# Editing a minibinder against a SiaC family protein

A loop tyrosine, with a second tyrosine and several acidic residues for company, distinguishes the binding site on this SiaC family regulatory phosphoprotein domain-containing protein from Betaproteobacteria. All structures and outcomes described here are predictions from models, and none has been checked by experiment.

Target sequence: MQPIRAPRTDLTPEVIFSPAQGSLSIEGECYPENPNAFFGPIFTTLTSQLDAIKPPAFEVRIRLNYINSASTKAFRQLFSMMDALAAGGCRVSITWEHEEDDDAIQDLGTDLADGLHNIDFHPSPFTAA

Starting minibinder, 87 residues: DLRAIRRLMQRLGQNDDKEYQREQLQRFYNYREKIFDTDDEEVKKAIKKLEKAIEKALNGDFSNKSLAELMRLFKAVFRALKREERQ

A model of the two together, with the target as the first chain:
């Protein structure tokens, strides 16, 4: 099994893939200069590991404070990958955490999930301190 | 108005063109006094920090790093004004 632990930076989120626990978390700021350079290796490992393991369940937690337009394509790819995994028999849940007043992040999550019928999508609002 | 701050943050996040982002930030800065209306000293301090960061970004190289810093400061001001409004 190949886990992922990408540290959070000013421009890129923390990414933790835990194949033994069947989980993926992405948290922080998403303003990479090159989204493909950041997400490409992550998605390659994620795809390879999930194809090999074929887990019965997989939990995704996402909390983005900020995201640039170029990075939304990466998240659309991620949601599509998760829906395909779910179509193959895995119980996939995506928890989309957003500030309750952040309409842009809330709407992004809803838009990403739109038209995907196999995942279990959970918007999860929170109040920032 | 809290909506003006949230709307600017959305515009800056939804369009990655630096010329567009700079233009939106400049327009917001020009009319900031109508938007930043508070007597609370802690909120004024947060606003001053944000205003300095905006000035620096407009006068220098406008990058994703400077934009990320601005977004953090905008959110801090938004939260401070929202707490004041709830009281």

That residue, target Tyr66, lies against helix 4 of the starting binder, which stretches from target Tyr31 to the acidic group of Glu99, Asp101 and Asp102. Binder helix 1 and the loop after it meet target Asn68, Ser69 and Ala70. Each design is made from, and compared with, the best design so far.

## 1. Leu67Trp

Leu67Trp, in helix 4, is predicted to destabilize the complex. The leucine rests against target Tyr31, whereas the tryptophan design cannot be placed reliably on the target. The indole may be too bulky for this spot, and leucine stays.

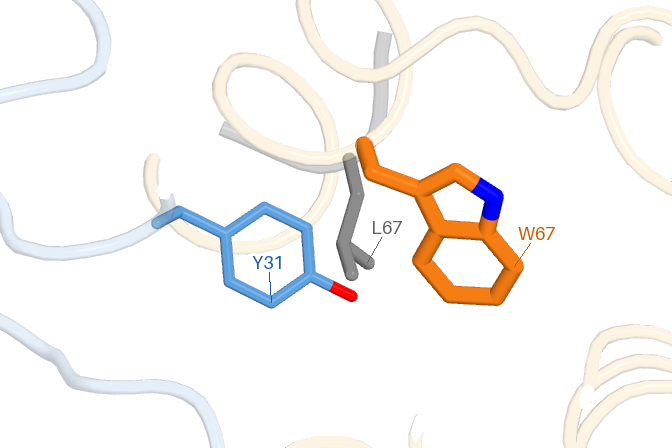
Leu67Trp beside target Tyr31, with the old side chain in gray, the new one in orange and the target in blue. These views use one predicted model apiece and draw its polar contacts as dashes; the description keeps to bonds found in a majority of the models.

## 2. Gln10Lys and Arg72Met

Gln10Lys with Arg72Met leaves predicted affinity about level. In helix 1, Gln10 has no lasting partner, and lysine only grazes target Ala104 and Asp107. In helix 4, methionine preserves the arginine's packing against target Tyr66 but not its backbone hydrogen bond. Neither edit is kept.

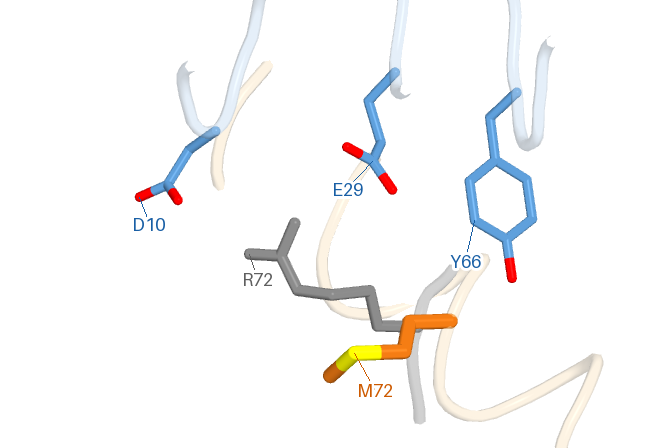
Arg72Met with target Asp10, Glu29 and Tyr66.

## 3. Gly13Met and Ala68Val

With Gly13Met and Ala68Val, the modelled interface improves. Met13, in helix 1, retains the glycine's main-chain hydrogen bond to target Ser69 and adds packing against Ala104. In helix 4, Ala68 only brushes target Asp10 and Leu11, while valine sits against Glu29 and Tyr31. Both larger side chains plausibly fill empty space, though their contributions cannot be separated. Both are carried forward.

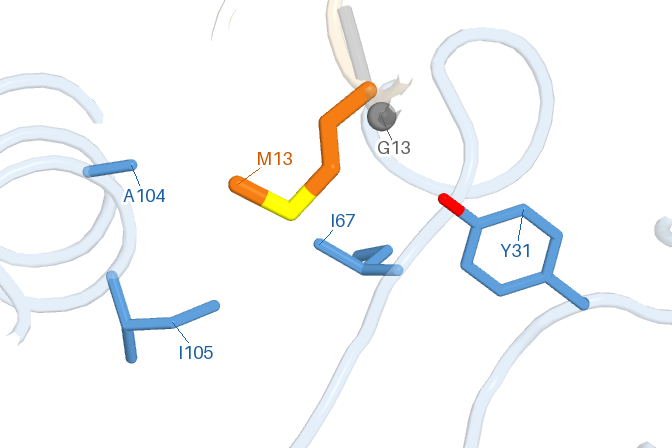
Gly13Met with target Tyr31, Ile67, Ala104 and Ile105.

## 4. Arg6Lys and Asn64Pro

The design with Arg6Lys and Asn64Pro comes out ahead in the prediction. Lys6, in helix 1, keeps the salt bridge to target Asp103 without the arginine's packing. Pro64 stays against target Leu11 and Tyr31, giving up the asparagine's contact with Glu33 and hydrogen bond to the Tyr31 backbone. Binder Met13 now also meets target Tyr66 and Ile67. Proline may steady the start of helix 4, but neither edit is tested alone. Both are kept.

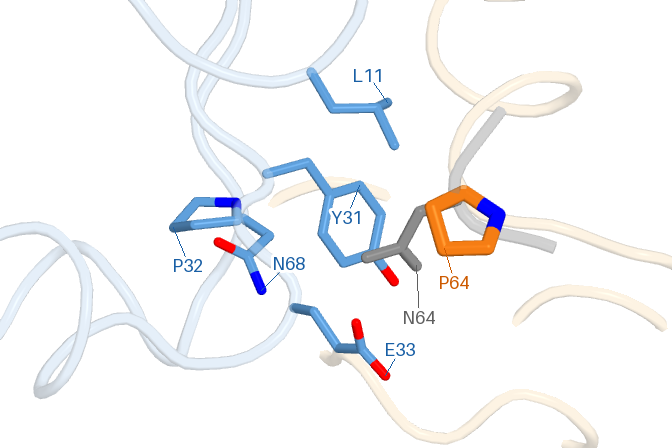
Asn64Pro with target Leu11, Tyr31 and Glu33.

## 5. Pro64Ala and Val68Gln

Predicted affinity falls sharply with Pro64Ala and Val68Gln. The proline and valine together cover target Leu11, Glu29 and Tyr31, and without them no dependable binding arrangement emerges. Losing a rigid ring, placing a polar amide on a largely nonpolar patch, or both could be responsible. The edits are discarded.

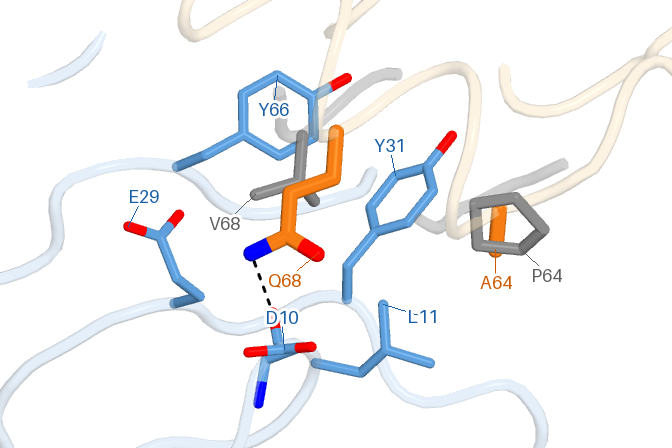
Pro64Ala and Val68Gln with target Leu11, Glu29 and Tyr31.

## 6. Leu67Glu

Leu67Glu underperforms in silico by a wide margin. Glutamate still lies against target Tyr31, but binder Leu12 and Met13 lose contacts with target Tyr66, and binder Asp16 loses its hydrogen bond to target Asn68. Stripping water from a carboxylate to set it against an aromatic ring is probably costly. Leucine remains.

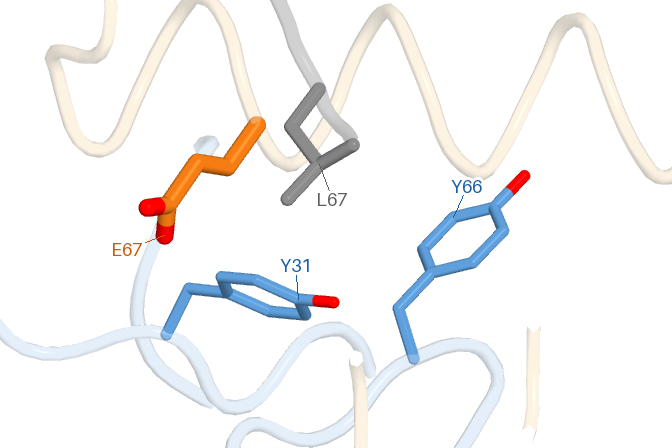
Leu67Glu with target Tyr31 and Tyr66.

## 7. Met71Asn

Met71Asn, in helix 4, is predicted to stabilize the complex. Like methionine, asparagine leans on target Tyr66, and it also hydrogen-bonds to the backbone of target Asn65. A short amide seems well suited to this loop edge, even though binder Leu12 loses its backbone hydrogen bond to Tyr66. This becomes the best design so far.

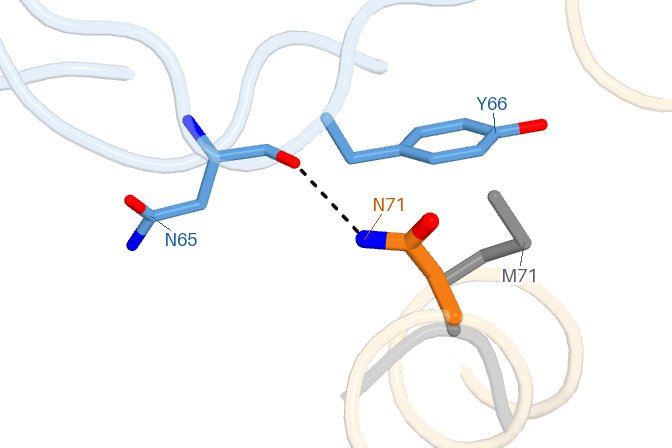
Met71Asn with target Asn65 and Tyr66.

## 8. Val68Leu and Asn71Trp

The modelled interface deteriorates with Val68Leu and Asn71Trp. Leucine keeps the valine's current partners, target Glu29 and Tyr66. Tryptophan retains the asparagine's contacts and reaches target Asp102 and Ala104 as well. However, binder Met13, Gln14 and Asp16 lose hydrogen bonds to target Asn68 or Ser69, suggesting that extra bulk on helix 4 displaces the end of helix 1. Neither edit is kept.

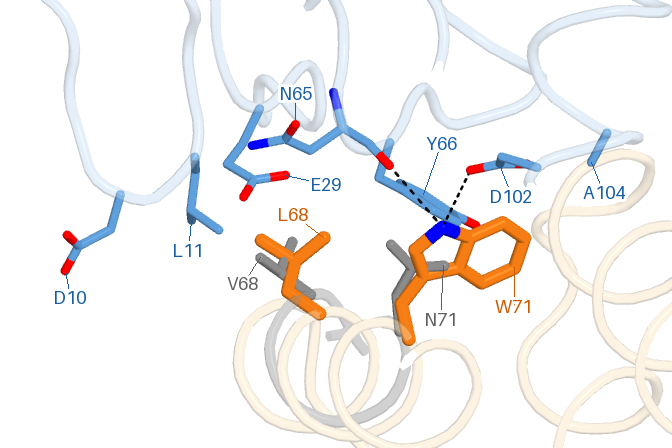
Val68Leu and Asn71Trp with target Glu29, Asn65, Tyr66, Asp102 and Ala104.

## 9. Gln10Arg and Leu67Ile

Predicted affinity rises with Gln10Arg and Leu67Ile. Arginine maintains the packing that glutamine now makes against target Ala104 and adds a salt bridge to Asp107. Isoleucine touches both target Tyr31 and Tyr66, where leucine meets only Tyr31. Charge pairing and a closer nonpolar fit may each help, although the lysine of design 2 suggests that positive charge at position 10 is not always enough. Both edits are carried forward.

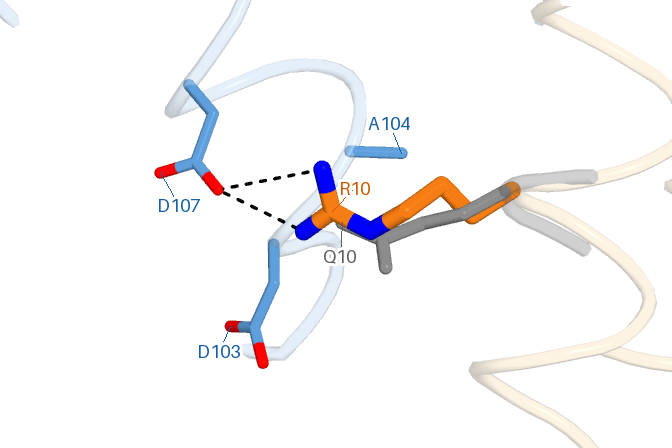
Gln10Arg with target Asp103, Ala104 and Asp107.

## 10. Gln21Glu and Lys65Arg

Gln21Glu with Lys65Arg comes out behind in the prediction. Gln21, in helix 2, skims target Tyr31 and Tyr66, while glutamate makes no persistent contact. In helix 4, Arg65 trades the lysine's packing against target Leu11 for a salt bridge with Asp10. Binder Lys6, Met13 and Asp16 lose hydrogen bonds to the target. This design alone cannot show which edit is responsible, and both are dropped.

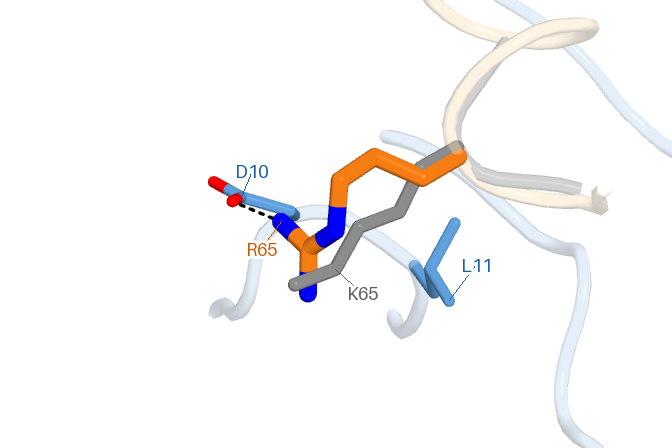
Lys65Arg with target Asp10 and Leu11.

## 11. Lys65Arg and Arg79His

Combining Lys65Arg with Arg79His makes little difference to the prediction. Arg65 again turns from target Leu11 to Asp10. Farther along helix 4, histidine replaces the salt bridge to target Glu99 with a hydrogen bond and stays against Ala128. These look like roughly even exchanges, and neither is adopted.

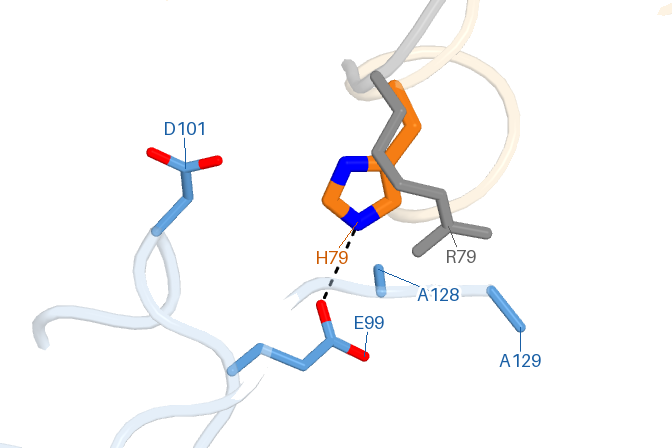
Arg79His with target Glu99, Asp101, Ala128 and Ala129.

## 12. Gln21Glu and Lys34Asp

Gln21Glu and Lys34Asp together are predicted to destabilize the complex. Neither new helix 2 residue holds a target contact, and Lys34 has none to lose. Elsewhere, binder Met13 loses its packing against target Ile67, and binder Asp16 its hydrogen bond to target Asn68. Both edits make the binder more negative, which may be unfavorable opposite an acidic site. They are set aside.

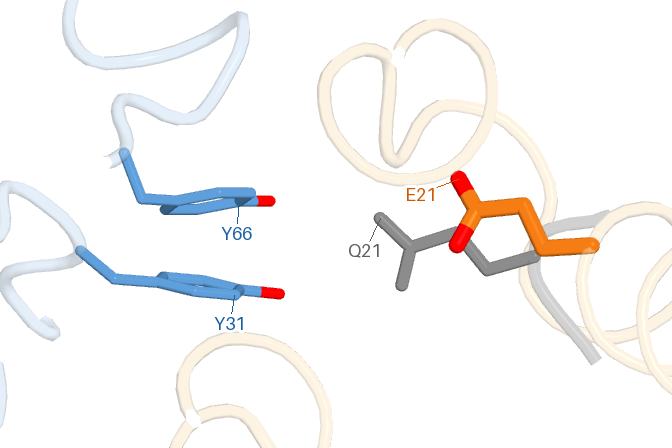
Gln21Glu with target Tyr31 and Tyr66.

## 13. Tyr31Gln and Asp61Glu

The binder edits Tyr31Gln and Asp61Glu leave the modelled interface essentially unchanged. These positions, in helix 2 and a loop respectively, do not engage the target before or after, which probably explains their tolerance. The best design so far stands.

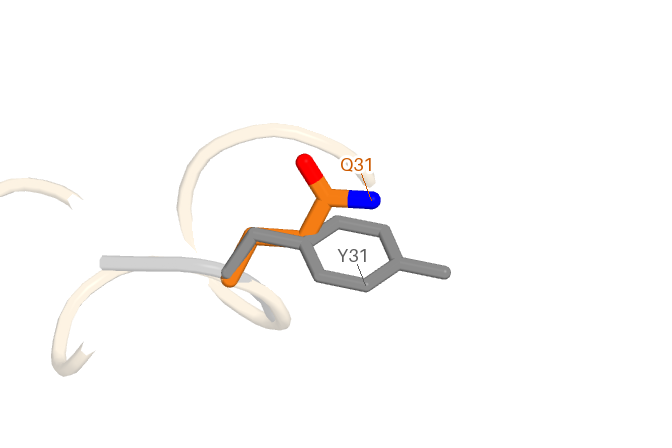
Binder edit Tyr31Gln, with no target residue near enough to be drawn.

## 14. Lys65Arg

Lys65Arg alone performs on a par with the best design so far in silico. The new salt bridge to target Asp10 appears only to offset the lost packing against Leu11 and a lost backbone hydrogen bond from binder Met13 to target Tyr66. This points to Gln21Glu as the liability in design 10. Lysine stays.

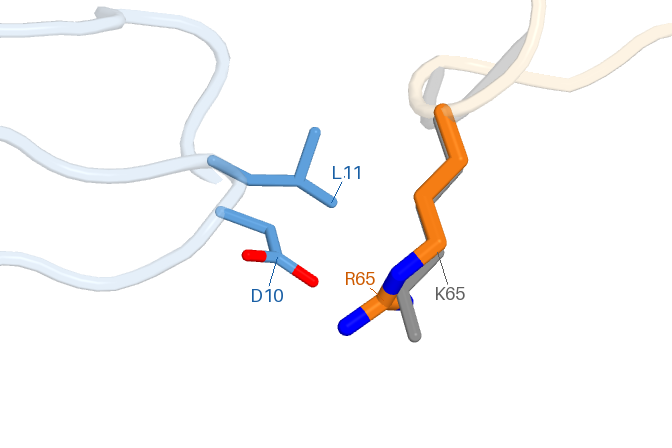
Lys65Arg beside target Asp10 and Leu11.

## 15. Phe62Ile and Arg79His

Predicted affinity holds steady with Phe62Ile and Arg79His. Loop position 62 has no stable target partner with either side chain. His79 again hydrogen-bonds to target Glu99 and rests on Ala128, so the arginine's salt bridge seems dispensable. Neither edit is carried forward.

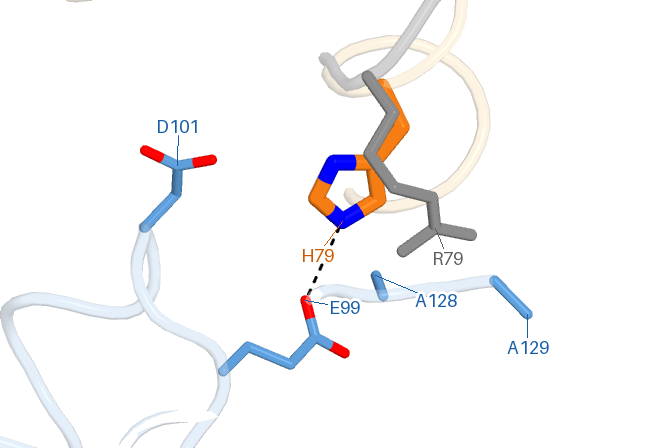
Arg79His near target Glu99 and Ala128.

## 16. Lys18Pro and Phe78Leu

Lys18Pro with Phe78Leu comes out about even in the prediction. Position 18, in helix 2, has no regular target contact either way. In helix 4, the smaller leucine scarcely reaches target Asp101, against which phenylalanine packs, while binder Lys6 swaps a hydrogen bond to that aspartate's backbone for a salt bridge. The ring may contribute little beside a carboxylate. The edits are not kept.

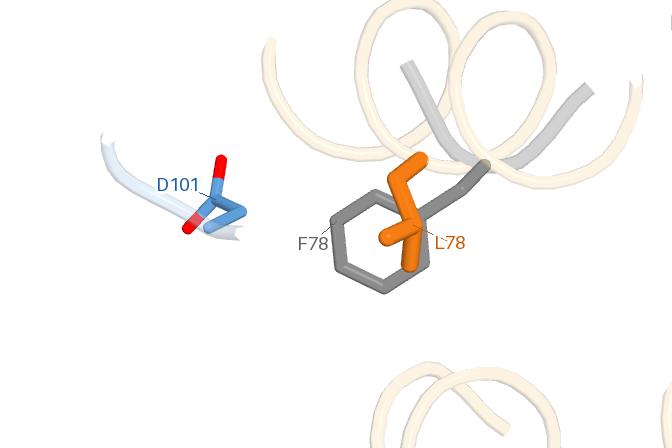
Phe78Leu with target Asp101.

## 17. Gln14Glu and Gln21Glu

With Gln14Glu and Gln21Glu, predicted affinity falls. Position 14, in helix 1, loses its backbone hydrogen bond to target Ser69, and position 21 its light contact with the target tyrosines. Binder Asp16 also lets go of target Asn68. Added negative charge again seems to unsettle this region, though the share due to Gln14Glu is unknown. Both edits are discarded.

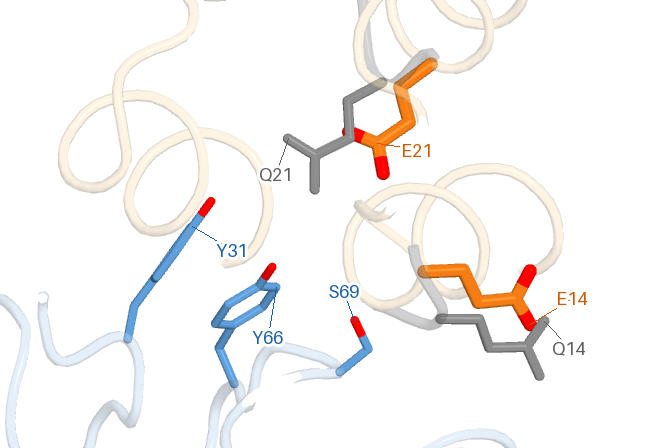
Gln14Glu and Gln21Glu with target Tyr31, Tyr66 and Ser69.

## 18. Gln21Glu and Arg79His

The design with Gln21Glu and Arg79His underperforms in silico. His79 makes the same exchange at target Glu99 that is tolerated in designs 11 and 15, so Glu21 is the likelier cause. Its faint contact with the tyrosines disappears, and binder Met13 and Gln14 lose contacts along target Tyr66, Ile67 and Ser69. Neither edit is kept.

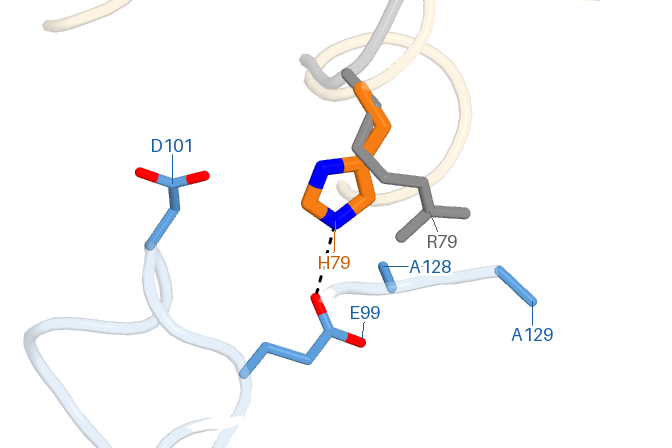
Arg79His alongside target Glu99, Asp101 and Ala128.

## The final design

Design 9 is the best overall and comes out far ahead of the start in the prediction. It carries Arg6Lys, Gln10Arg, Gly13Met, Asn64Pro, Leu67Ile, Ala68Val and Met71Asn, and its interface is modelled with confidence.

Final sequence: DLRAIKRLMRRLMQNDDKEYQREQLQRFYNYREKIFDTDDEEVKKAIKKLEKAIEKALNGDFSPKSIVELNRLFKAVFRALKREERQ

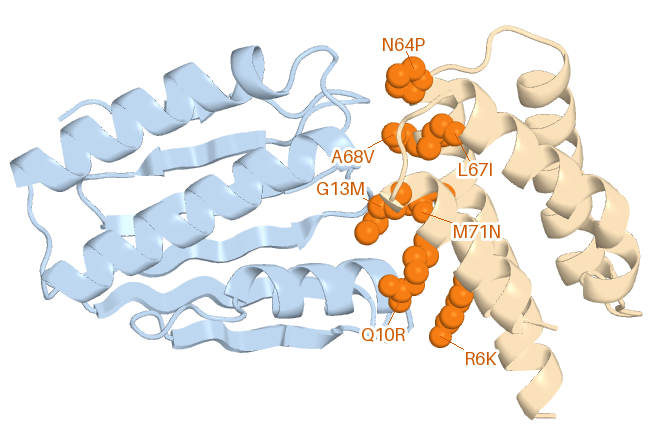
The final complex, with the target in pale blue, the binder in pale orange and side chains that differ from the start as orange spheres.

## What this target wants from a binder

The predictions favor compact nonpolar side chains at binder positions 64, 67 and 68, here proline, isoleucine and valine, covering target Leu11, Tyr31 and Tyr66. Beside them, asparagine at 71 both packs against Tyr66 and bonds to the target backbone. The favored designs also have methionine at 13, reaching target Tyr66, Ile67, Ala104 and Ile105, while binder residues 13, 14 and 16 hydrogen-bond to the target stretch from Asn68 to Ala70.

Around this core, the predictions favor basic residues facing the target's acids: binder Lys6 with Asp103, Arg10 with Asp107, Lys75 with Glu99 and Asp102, and Lys82 with Asp101, although positions 75 and 82 are never varied. Not every salt bridge matters, since gaining one at 65 or losing one at 79 changes little.

The predictions disfavor tryptophan and especially glutamate at binder position 67, and every design with glutamate at 21. They also disfavor alanine at 64 paired with glutamine at 68, and enlarging 68 and 71 together, where new local contacts come with lost hydrogen bonds elsewhere.